# A nanobody against the molybdopterin synthase sulfur carrier subunit

The target is the molybdopterin synthase sulfur carrier subunit from Acidobacteriota.

Target sequence: MRVTVQFFARLRELAGCSSWTCEIADGATVADVWQAAEQQFPAIAAMAGRVSCAVNADFGRMNAVVHDGDEVAFLPPVSGGSATERD

Starting nanobody, numbered sequentially along its chain: QLQLQESGPGLVKPSETLSLTCTVSGGSVSSPSSLWGWIRQPPGKGLEWIGHILSDGSTLYNPSLENRVTISVDTSKNQFSLKLSSVTAADTAVYYCARLRIDLRRQEASDVRGQGTLVTVSS

Predicted structure:
Amino acid sequence: MRVTVQFFARLRELAGCSSWTCEIADGATVADVWQAAEQQFPAIAAMAGRVSCAVNADFGRMNAVVHDGDEVAFLPPVSGGSATERD
Amino acid sequence: QLQLQESGPGLVKPSETLSLTCTVSGGSVSSPSSLWGWIRQPPGKGLEWIGHILSDGSTLYNPSLENRVTISVDTSKNQFSLKLSSVTAADTAVYYCARLRIDLRRQEASDVRGQGTLVTVSS
Repeated sequence: MRVTVQFFARLRELAGCSSWTCEIADGATVADVWQAAEQQFPAIAAMAGRVSCAVNADFGRMNAVVHDGDEVAFLPPVSGGSATERD
Repeated sequence: QLQLQESGPGLVKPSETLSLTCTVSGGSVSSPSSLWGWIRQPPGKGLEWIGHILSDGSTLYNPSLENRVTISVDTSKNQFSLKLSSVTAADTAVYYCARLRIDLRRQEASDVRGQGTLVTVSS
């Protein structure tokens, strides 16, 4: 299945892109998508364990199951308006 | 307009529990498109993320603090709270509550914080 990964703020800088199409096995979780993203963009590993995630704009857990066509967003921890993109 | 206001004791004794409440107005703590967090800034240092809570009650904490942190939500009062146990002088900081919201269509995230409250750990 395919999911669209979106990177925000520092993660966008570390990945070198804002968006990435991820091909992944059926039944994968957000955590599995993160691991695939780490393999593709190793620099994002610096943020492991500290990211927020959303599926289709709803914040959720890393163990949530994703489905074909989902949009999976990764963001740095909440910082009170300093590191988060607003564009 | 969303507003966040921290409240709680400004002075806490060593070894005790720091307890703060964030009151939310102009928005709902139950919104699944929002994530509610705590950050702090020790004197002369940068911002440090403490943790966050989602609308379903699930939490993520900074690994350096996770054994001492509890974040909870009270939907009836539209509030969320921080408890930090076993405090020392190193926990003296300005504490902020914050909201992170995402708009995937616009590829935007917004991050709003309260005015902050100084908590001093001293005997």

Every structure and outcome here reflects a computer prediction, not a laboratory measurement.

## The loops around target Phe59

The first mutant has glutamate in place of Leu54, which rests on target Phe59 and Gly60, and asparagine in place of Leu60, which grazes target Gly49 and Val51. True or false: it is predicted to bind less well than the starting design, our first reference?

True, far less well, and no reliable pose emerges. A charge beside the target's aromatic ring may be costly.

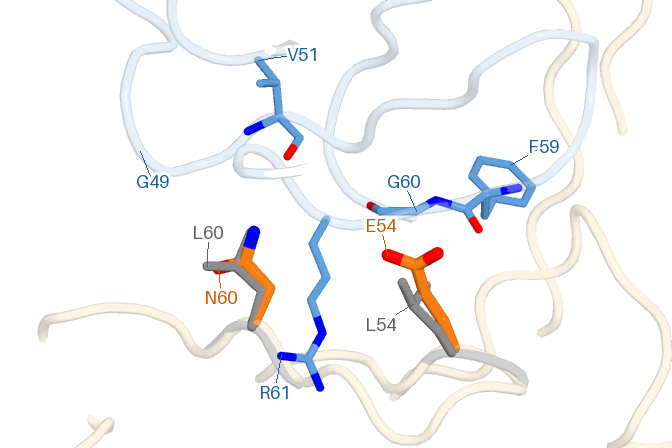
Glu54 and Asn60 overlaid on the earlier pose near target Val51 and Phe59, with old side chains gray, new ones orange and target residues blue. Only one of the repeated predictions is pictured each time, with dashes for its possible hydrogen bonds; some don't hold up in repeat predictions, and the text doesn't count them.

Binder Pro32 meets target Asp58 and Phe59, Ile102 nestles among target Phe8, Ala57, Phe59 and Leu75, and Arg106 and Ala109 make little contact. Does a mutant with asparagine, tryptophan, tyrosine and serine in their respective places bind less well in the model?

Yes, much less well, with no dependable placement. Tryptophan may overfill the hydrophobic site that isoleucine occupies.

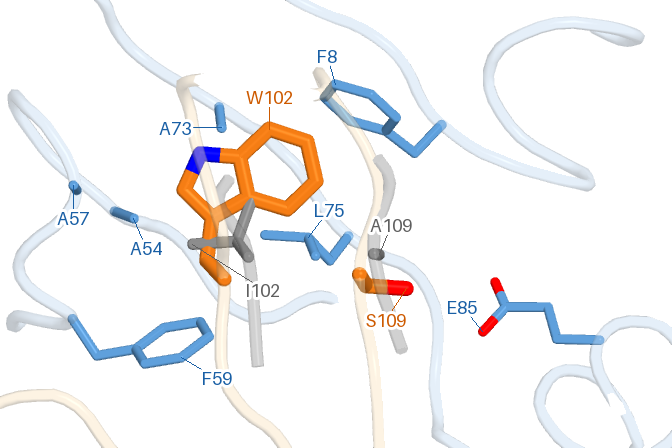
Trp102 and Ser109 with target Phe8, Phe59 and Leu75.

Take valine in place of Leu54 and serine in place of Arg101, which only brushes target Phe59. Is predicted binding worse than the reference's?

No, they are comparable, and the reference stays. Val54 loses target Gly60 but keeps Phe59, suggesting that a smaller side chain suffices.

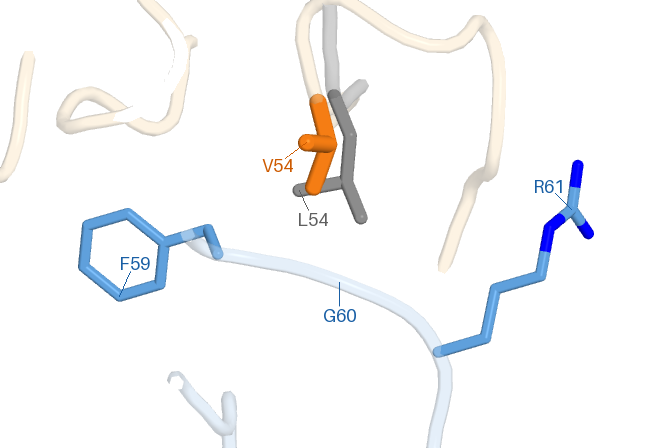
Val54 with target Phe59, Gly60 and Arg61.

With glycine in place of Pro32 and phenylalanine in place of Leu54, two partners of target Phe59 change. Is this mutant expected to be worse at binding the target?

Yes, far worse, and its pose is uncertain. A looser loop or a crowding ring could be responsible.

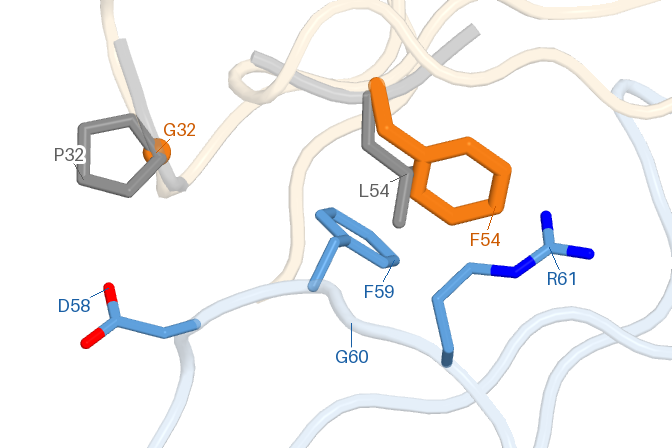
Gly32 and Phe54 with target Asp58, Phe59 and Gly60.

Phenylalanine in place of Leu54 now comes with alanine, tyrosine and glycine in place of Ser34, Leu35 and Arg106. Ser34 skims target Phe59, while Leu35 lies against it and target Val78. True or false: predicted binding weakens?

True, greatly, leaving no convincing pose. The new rings may not fit around target Phe59.

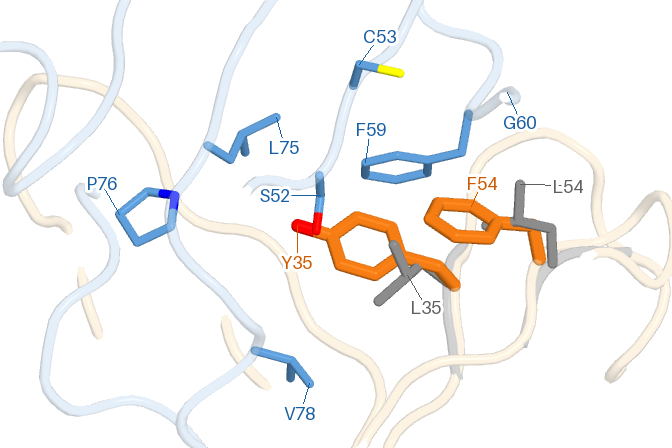
Tyr35 and Phe54 overlaid on the earlier pose near target Phe59 and Val78.

Next come valine in place of Ser34 and leucine in place of Gln107, which lightly touches target Gln6, Phe8, Arg12 and Ser18. Does the modelled mutant bind less well?

Yes, less well. Leu107 leans on target Gln6, but binder His52 loses target Ser52, and binder Asp111 loses its hydrogen bond to target Gly81. Leucine may suit its largely polar surroundings poorly.

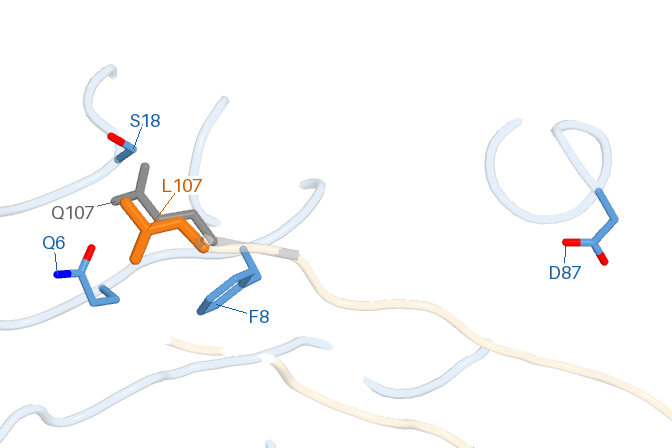
Leu107 with target Gln6, Phe8 and Ser18.

## CDR3 and the target's tail

Consider leucine in place of Ala109, which scarcely reaches target Phe8 and Leu75, and tyrosine in place of Asp111, which hydrogen-bonds to target Ser79, Gly80 and Gly81. Is this mutant predicted to bind worse?

No, it is better, and becomes the reference. Leu109 settles against target Phe8, Leu75 and Ala83, plausibly filling hydrophobic space that alanine leaves empty. Tyr111 lies along target Ser79 and Gly80 and forms a backbone hydrogen bond with target Arg86. Either mutation could drive the gain.

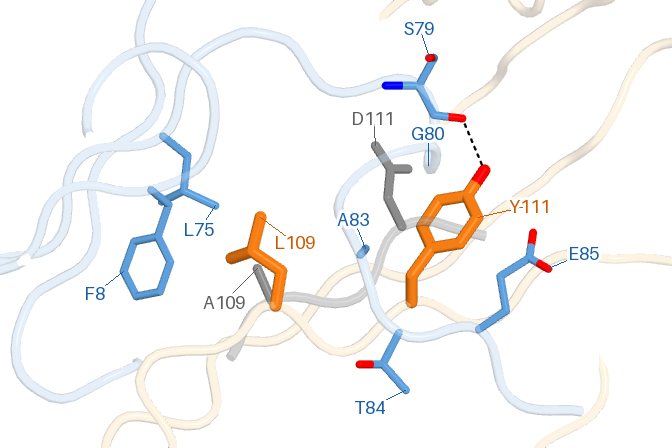
Leu109 and Tyr111 with target Phe8, Leu75, Ser79 and Ala83.

Binder Gln107 now hydrogen-bonds to target Gln6 and Arg12, and Ser110 brushes target Arg86. With phenylalanine, glutamate, alanine and aspartate in place of Leu54, Gln107, Leu109 and Ser110, is computed binding worse?

Yes, far worse. Phe54 keeps leucine's partners and Glu107 trades target Gln6 for Ser18, while Ala109 hardly reaches target Phe8 and Leu75. That lost packing probably contributes.

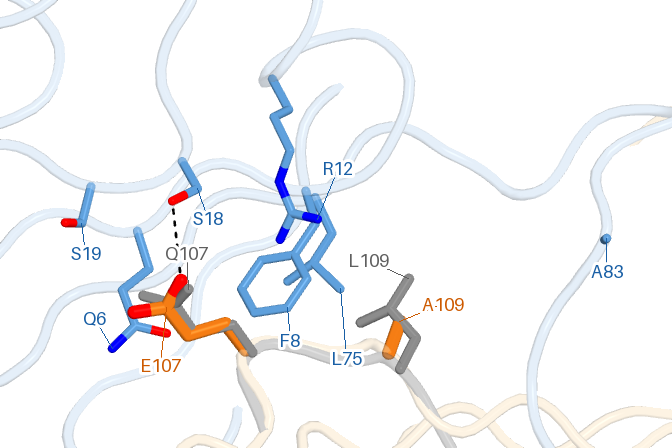
Glu107 and Ala109 with target Gln6, Phe8, Ser18 and Leu75.

True or false: with glycine in place of Pro32, beside target Asp58, and aspartate in place of Ser110, near target Arg86, predicted binding falls?

False; it is about the same, and the reference stays. Asp110 has no lasting contact. Gly32 loses target Asp58 but keeps the backbone hydrogen bond to Phe59, so proline's ring seems dispensable.

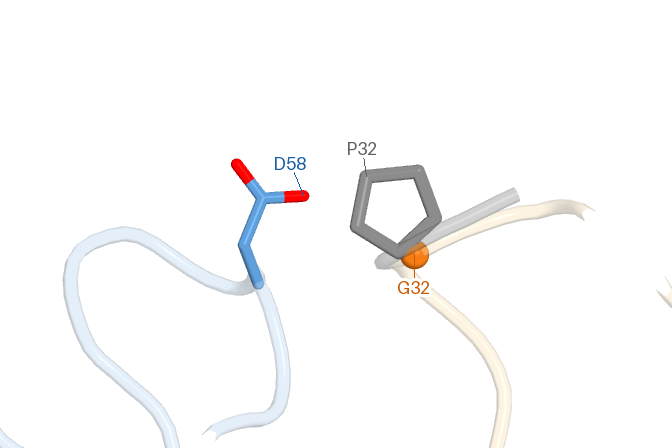
Gly32 with target Asp58.

## CDR2 and CDR1 along target Ala57 to Arg61

Try glutamine in place of Ser58, which grazes target Arg61, and asparagine in place of Leu60, now resting on target Arg50 and Val51. Does this mutant bind less well in the prediction?

No, it binds better and becomes the reference. Gln58 lies against target Arg61 and hydrogen-bonds to the backbone of target Gly60, while Asn60 makes only glancing contacts. Glutamine's longer reach may help, as may new contacts elsewhere with target Ser18, Val78 and Ser79.

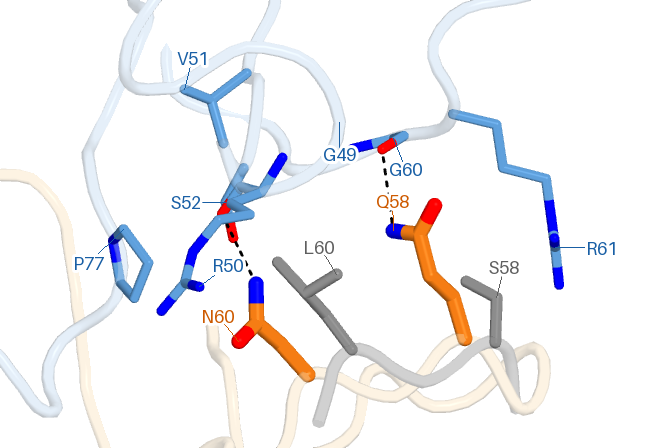
Gln58 and Asn60 with target Arg50, Gly60 and Arg61.

Isoleucine in place of Ser33 and valine in place of Ser34 alter two residues that just skim target Phe59. Is the mutant a worse predicted binder?

Yes, worse. Neither gains contact, and binder Leu109 loses its touch on target Phe59. Branched side chains may disturb the loop, though the contacts explain little.

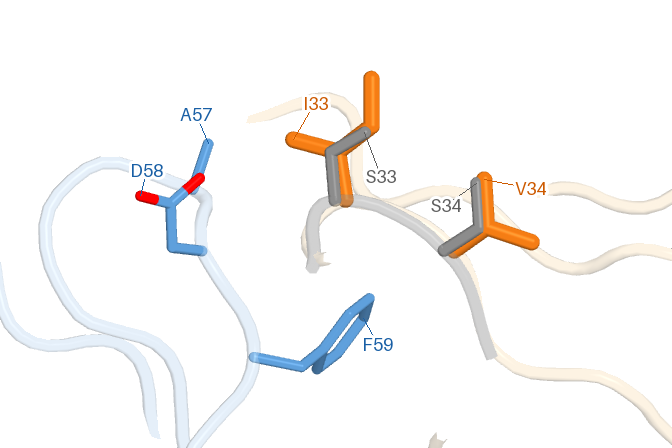
Ile33 and Val34 with target Ala57, Asp58 and Phe59.

Now take threonine in place of Leu35, against target Phe59, and asparagine in place of Arg106, near the like charge of target Arg86. Is modelled binding worse?

Yes, much worse. Asn106 has no stable partner. Thr35 still meets target Phe59, but binder Pro32 loses its packing and backbone hydrogen bond, suggesting that leucine helps seat CDR1.

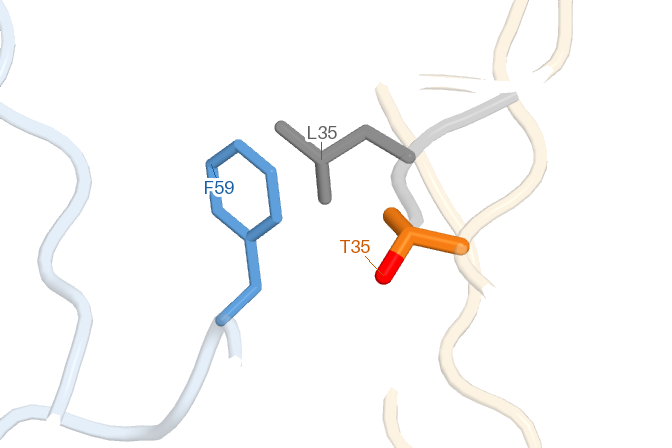
Thr35 with target Phe59.

## Target Arg86 and the rim of the interface

Binder Ser110 now rests on target Arg86. True or false: with tyrosine in place of Ser110, the binder is expected to hold less well?

False; predicted binding improves, making this single mutant the reference. Tyr110 keeps the contact, and binder Asp103 gains a salt bridge to the same arginine. The aromatic ring may steady that positive side chain for pairing.

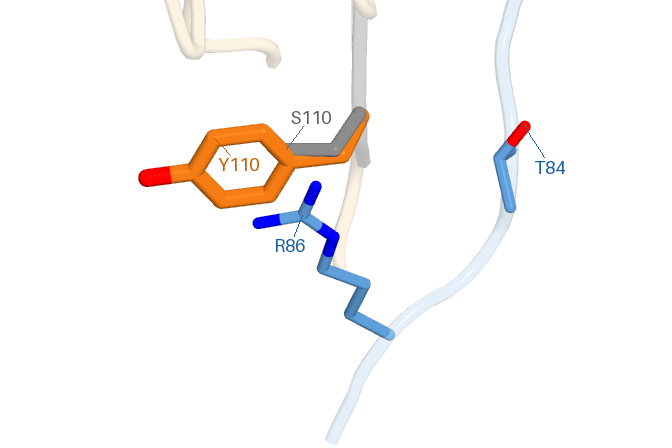
Tyr110 with target Thr84 and Arg86.

Binder Tyr111 now lines target Ala83 to Glu85 and pairs its backbone with target Thr84 and Arg86. Do threonine in place of Tyr110 and glutamate in place of Tyr111 weaken predicted binding?

Yes, sharply. Thr110 and Asp103 lose their packing against target Arg86, and Glu111 only grazes the tail. Losing both rings probably matters, and target Glu85 may repel glutamate.

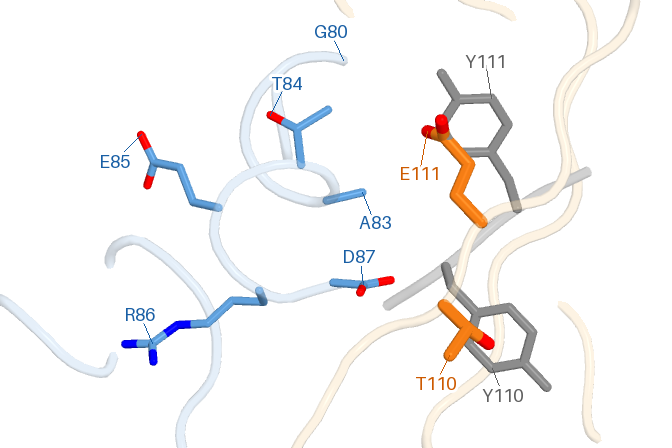
Thr110 and Glu111 with target Ala83, Glu85 and Arg86.

Binder Pro32 and Leu54 contact target Phe59, Asn60 brushes target Arg50, and Arg106 remains near target Arg86. With arginine, glutamine, arginine and methionine in their respective places, is computed binding worse?

No, it is better, and this mutant becomes the reference. Arg32 preserves proline's contacts, while Gln54 and Arg60 hydrogen-bond to the target backbone at Gly60 and Val51, respectively. Met106 removes a likely repulsion. Any of these could contribute.

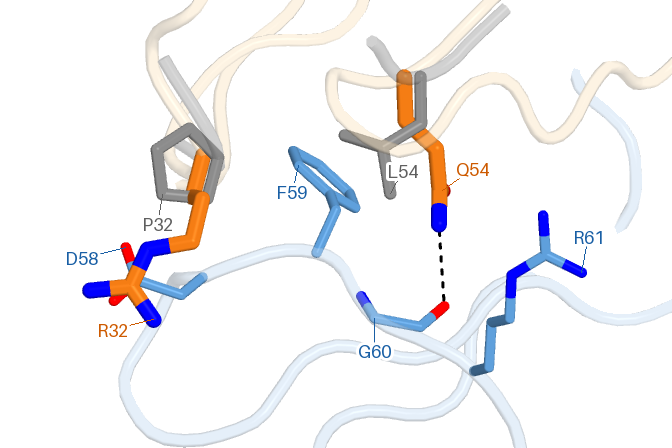
Arg32 and Gln54 with target Asp58, Phe59 and Gly60.

Binder Ser33 skims target Asp58, Asp56 forms a salt bridge with target Arg61, and Tyr110 and Tyr111 hold the tail. Is a mutant with tryptophan, glutamine, aspartate and phenylalanine in their respective places predicted to bind worse?

Yes, far worse, with no trustworthy pose. Removing both the salt bridge and the ring at 110 may be too costly.

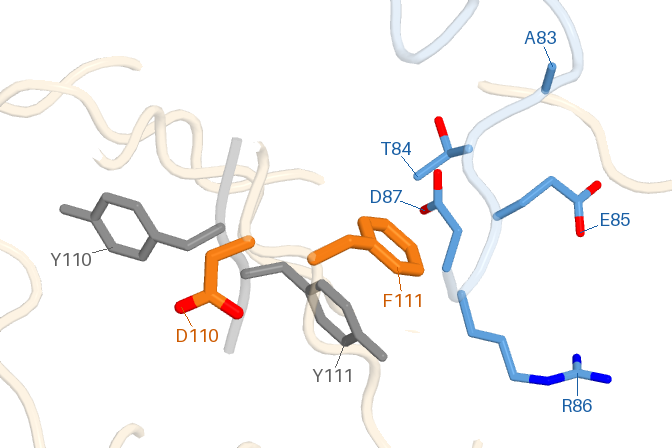
Asp110 and Phe111 with target Thr84, Glu85 and Arg86.

Binder Gln107 hydrogen-bonds to target Gln6, Arg12 and Ser18, and Glu108 pairs with the charge of target Arg86. True or false: tyrosine in place of Gln107 and histidine in place of Glu108 lower predicted binding?

True, by a wide margin. Tyr107 merely rests on target Gln6, and His108 brushes target Phe8. The missing hydrogen bonds and salt bridge are the likely cause.

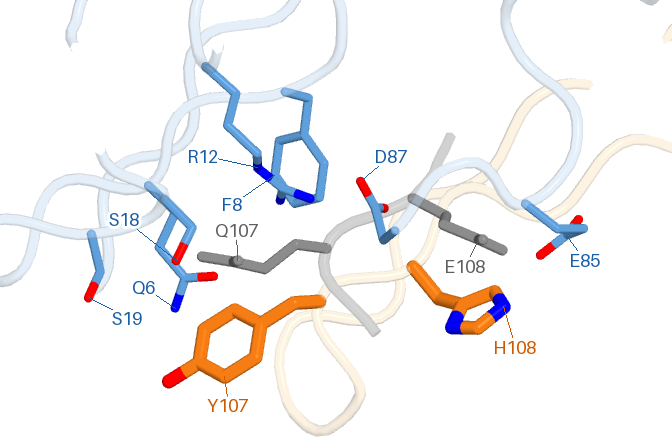
Tyr107 and His108 with target Gln6, Phe8, Arg12 and Ser18.

## The whole interface

The best design carries Arg32, Gln54, Gln58, Arg60, Met106, Leu109, Tyr110 and Tyr111. It is predicted to bind far better than the start, with a confidently modelled interface.

Final sequence: QLQLQESGPGLVKPSETLSLTCTVSGGSVSSRSSLWGWIRQPPGKGLEWIGHIQSDGQTRYNPSLENRVTISVDTSKNQFSLKLSSVTAADTAVYYCARLRIDLRMQELYYVRGQGTLVTVSS

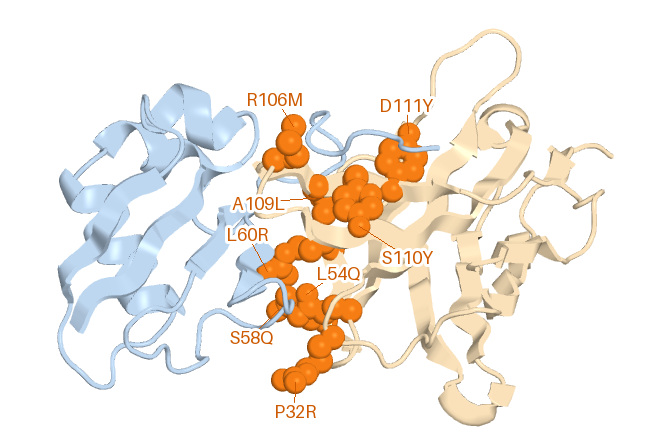
The final complex, with the target pale blue, the binder pale orange and mutated side chains as orange spheres.

The predictions favor aliphatic side chains at binder positions 35, 102 and 109, covering target Phe8, Phe59 and Leu75. Around that patch, they favor polar binder residues: Gln54 and Arg60 reaching the target backbone, Asp56 and Gln58 beside target Arg61, and Gln107 bonding to target Gln6 and Ser18. Position 32 seems to work mainly through its backbone. For the target's tail, they favor tyrosines at binder positions 110 and 111, with acids at 103 and 108 engaging target Arg86.

They disfavor mutants with aromatic bulk at 35, 54 or 102, valine at 34, smaller side chains at 35 or 109, or lost tyrosines and polar links. Most of these mutations come in groups, so their individual effects remain inferences.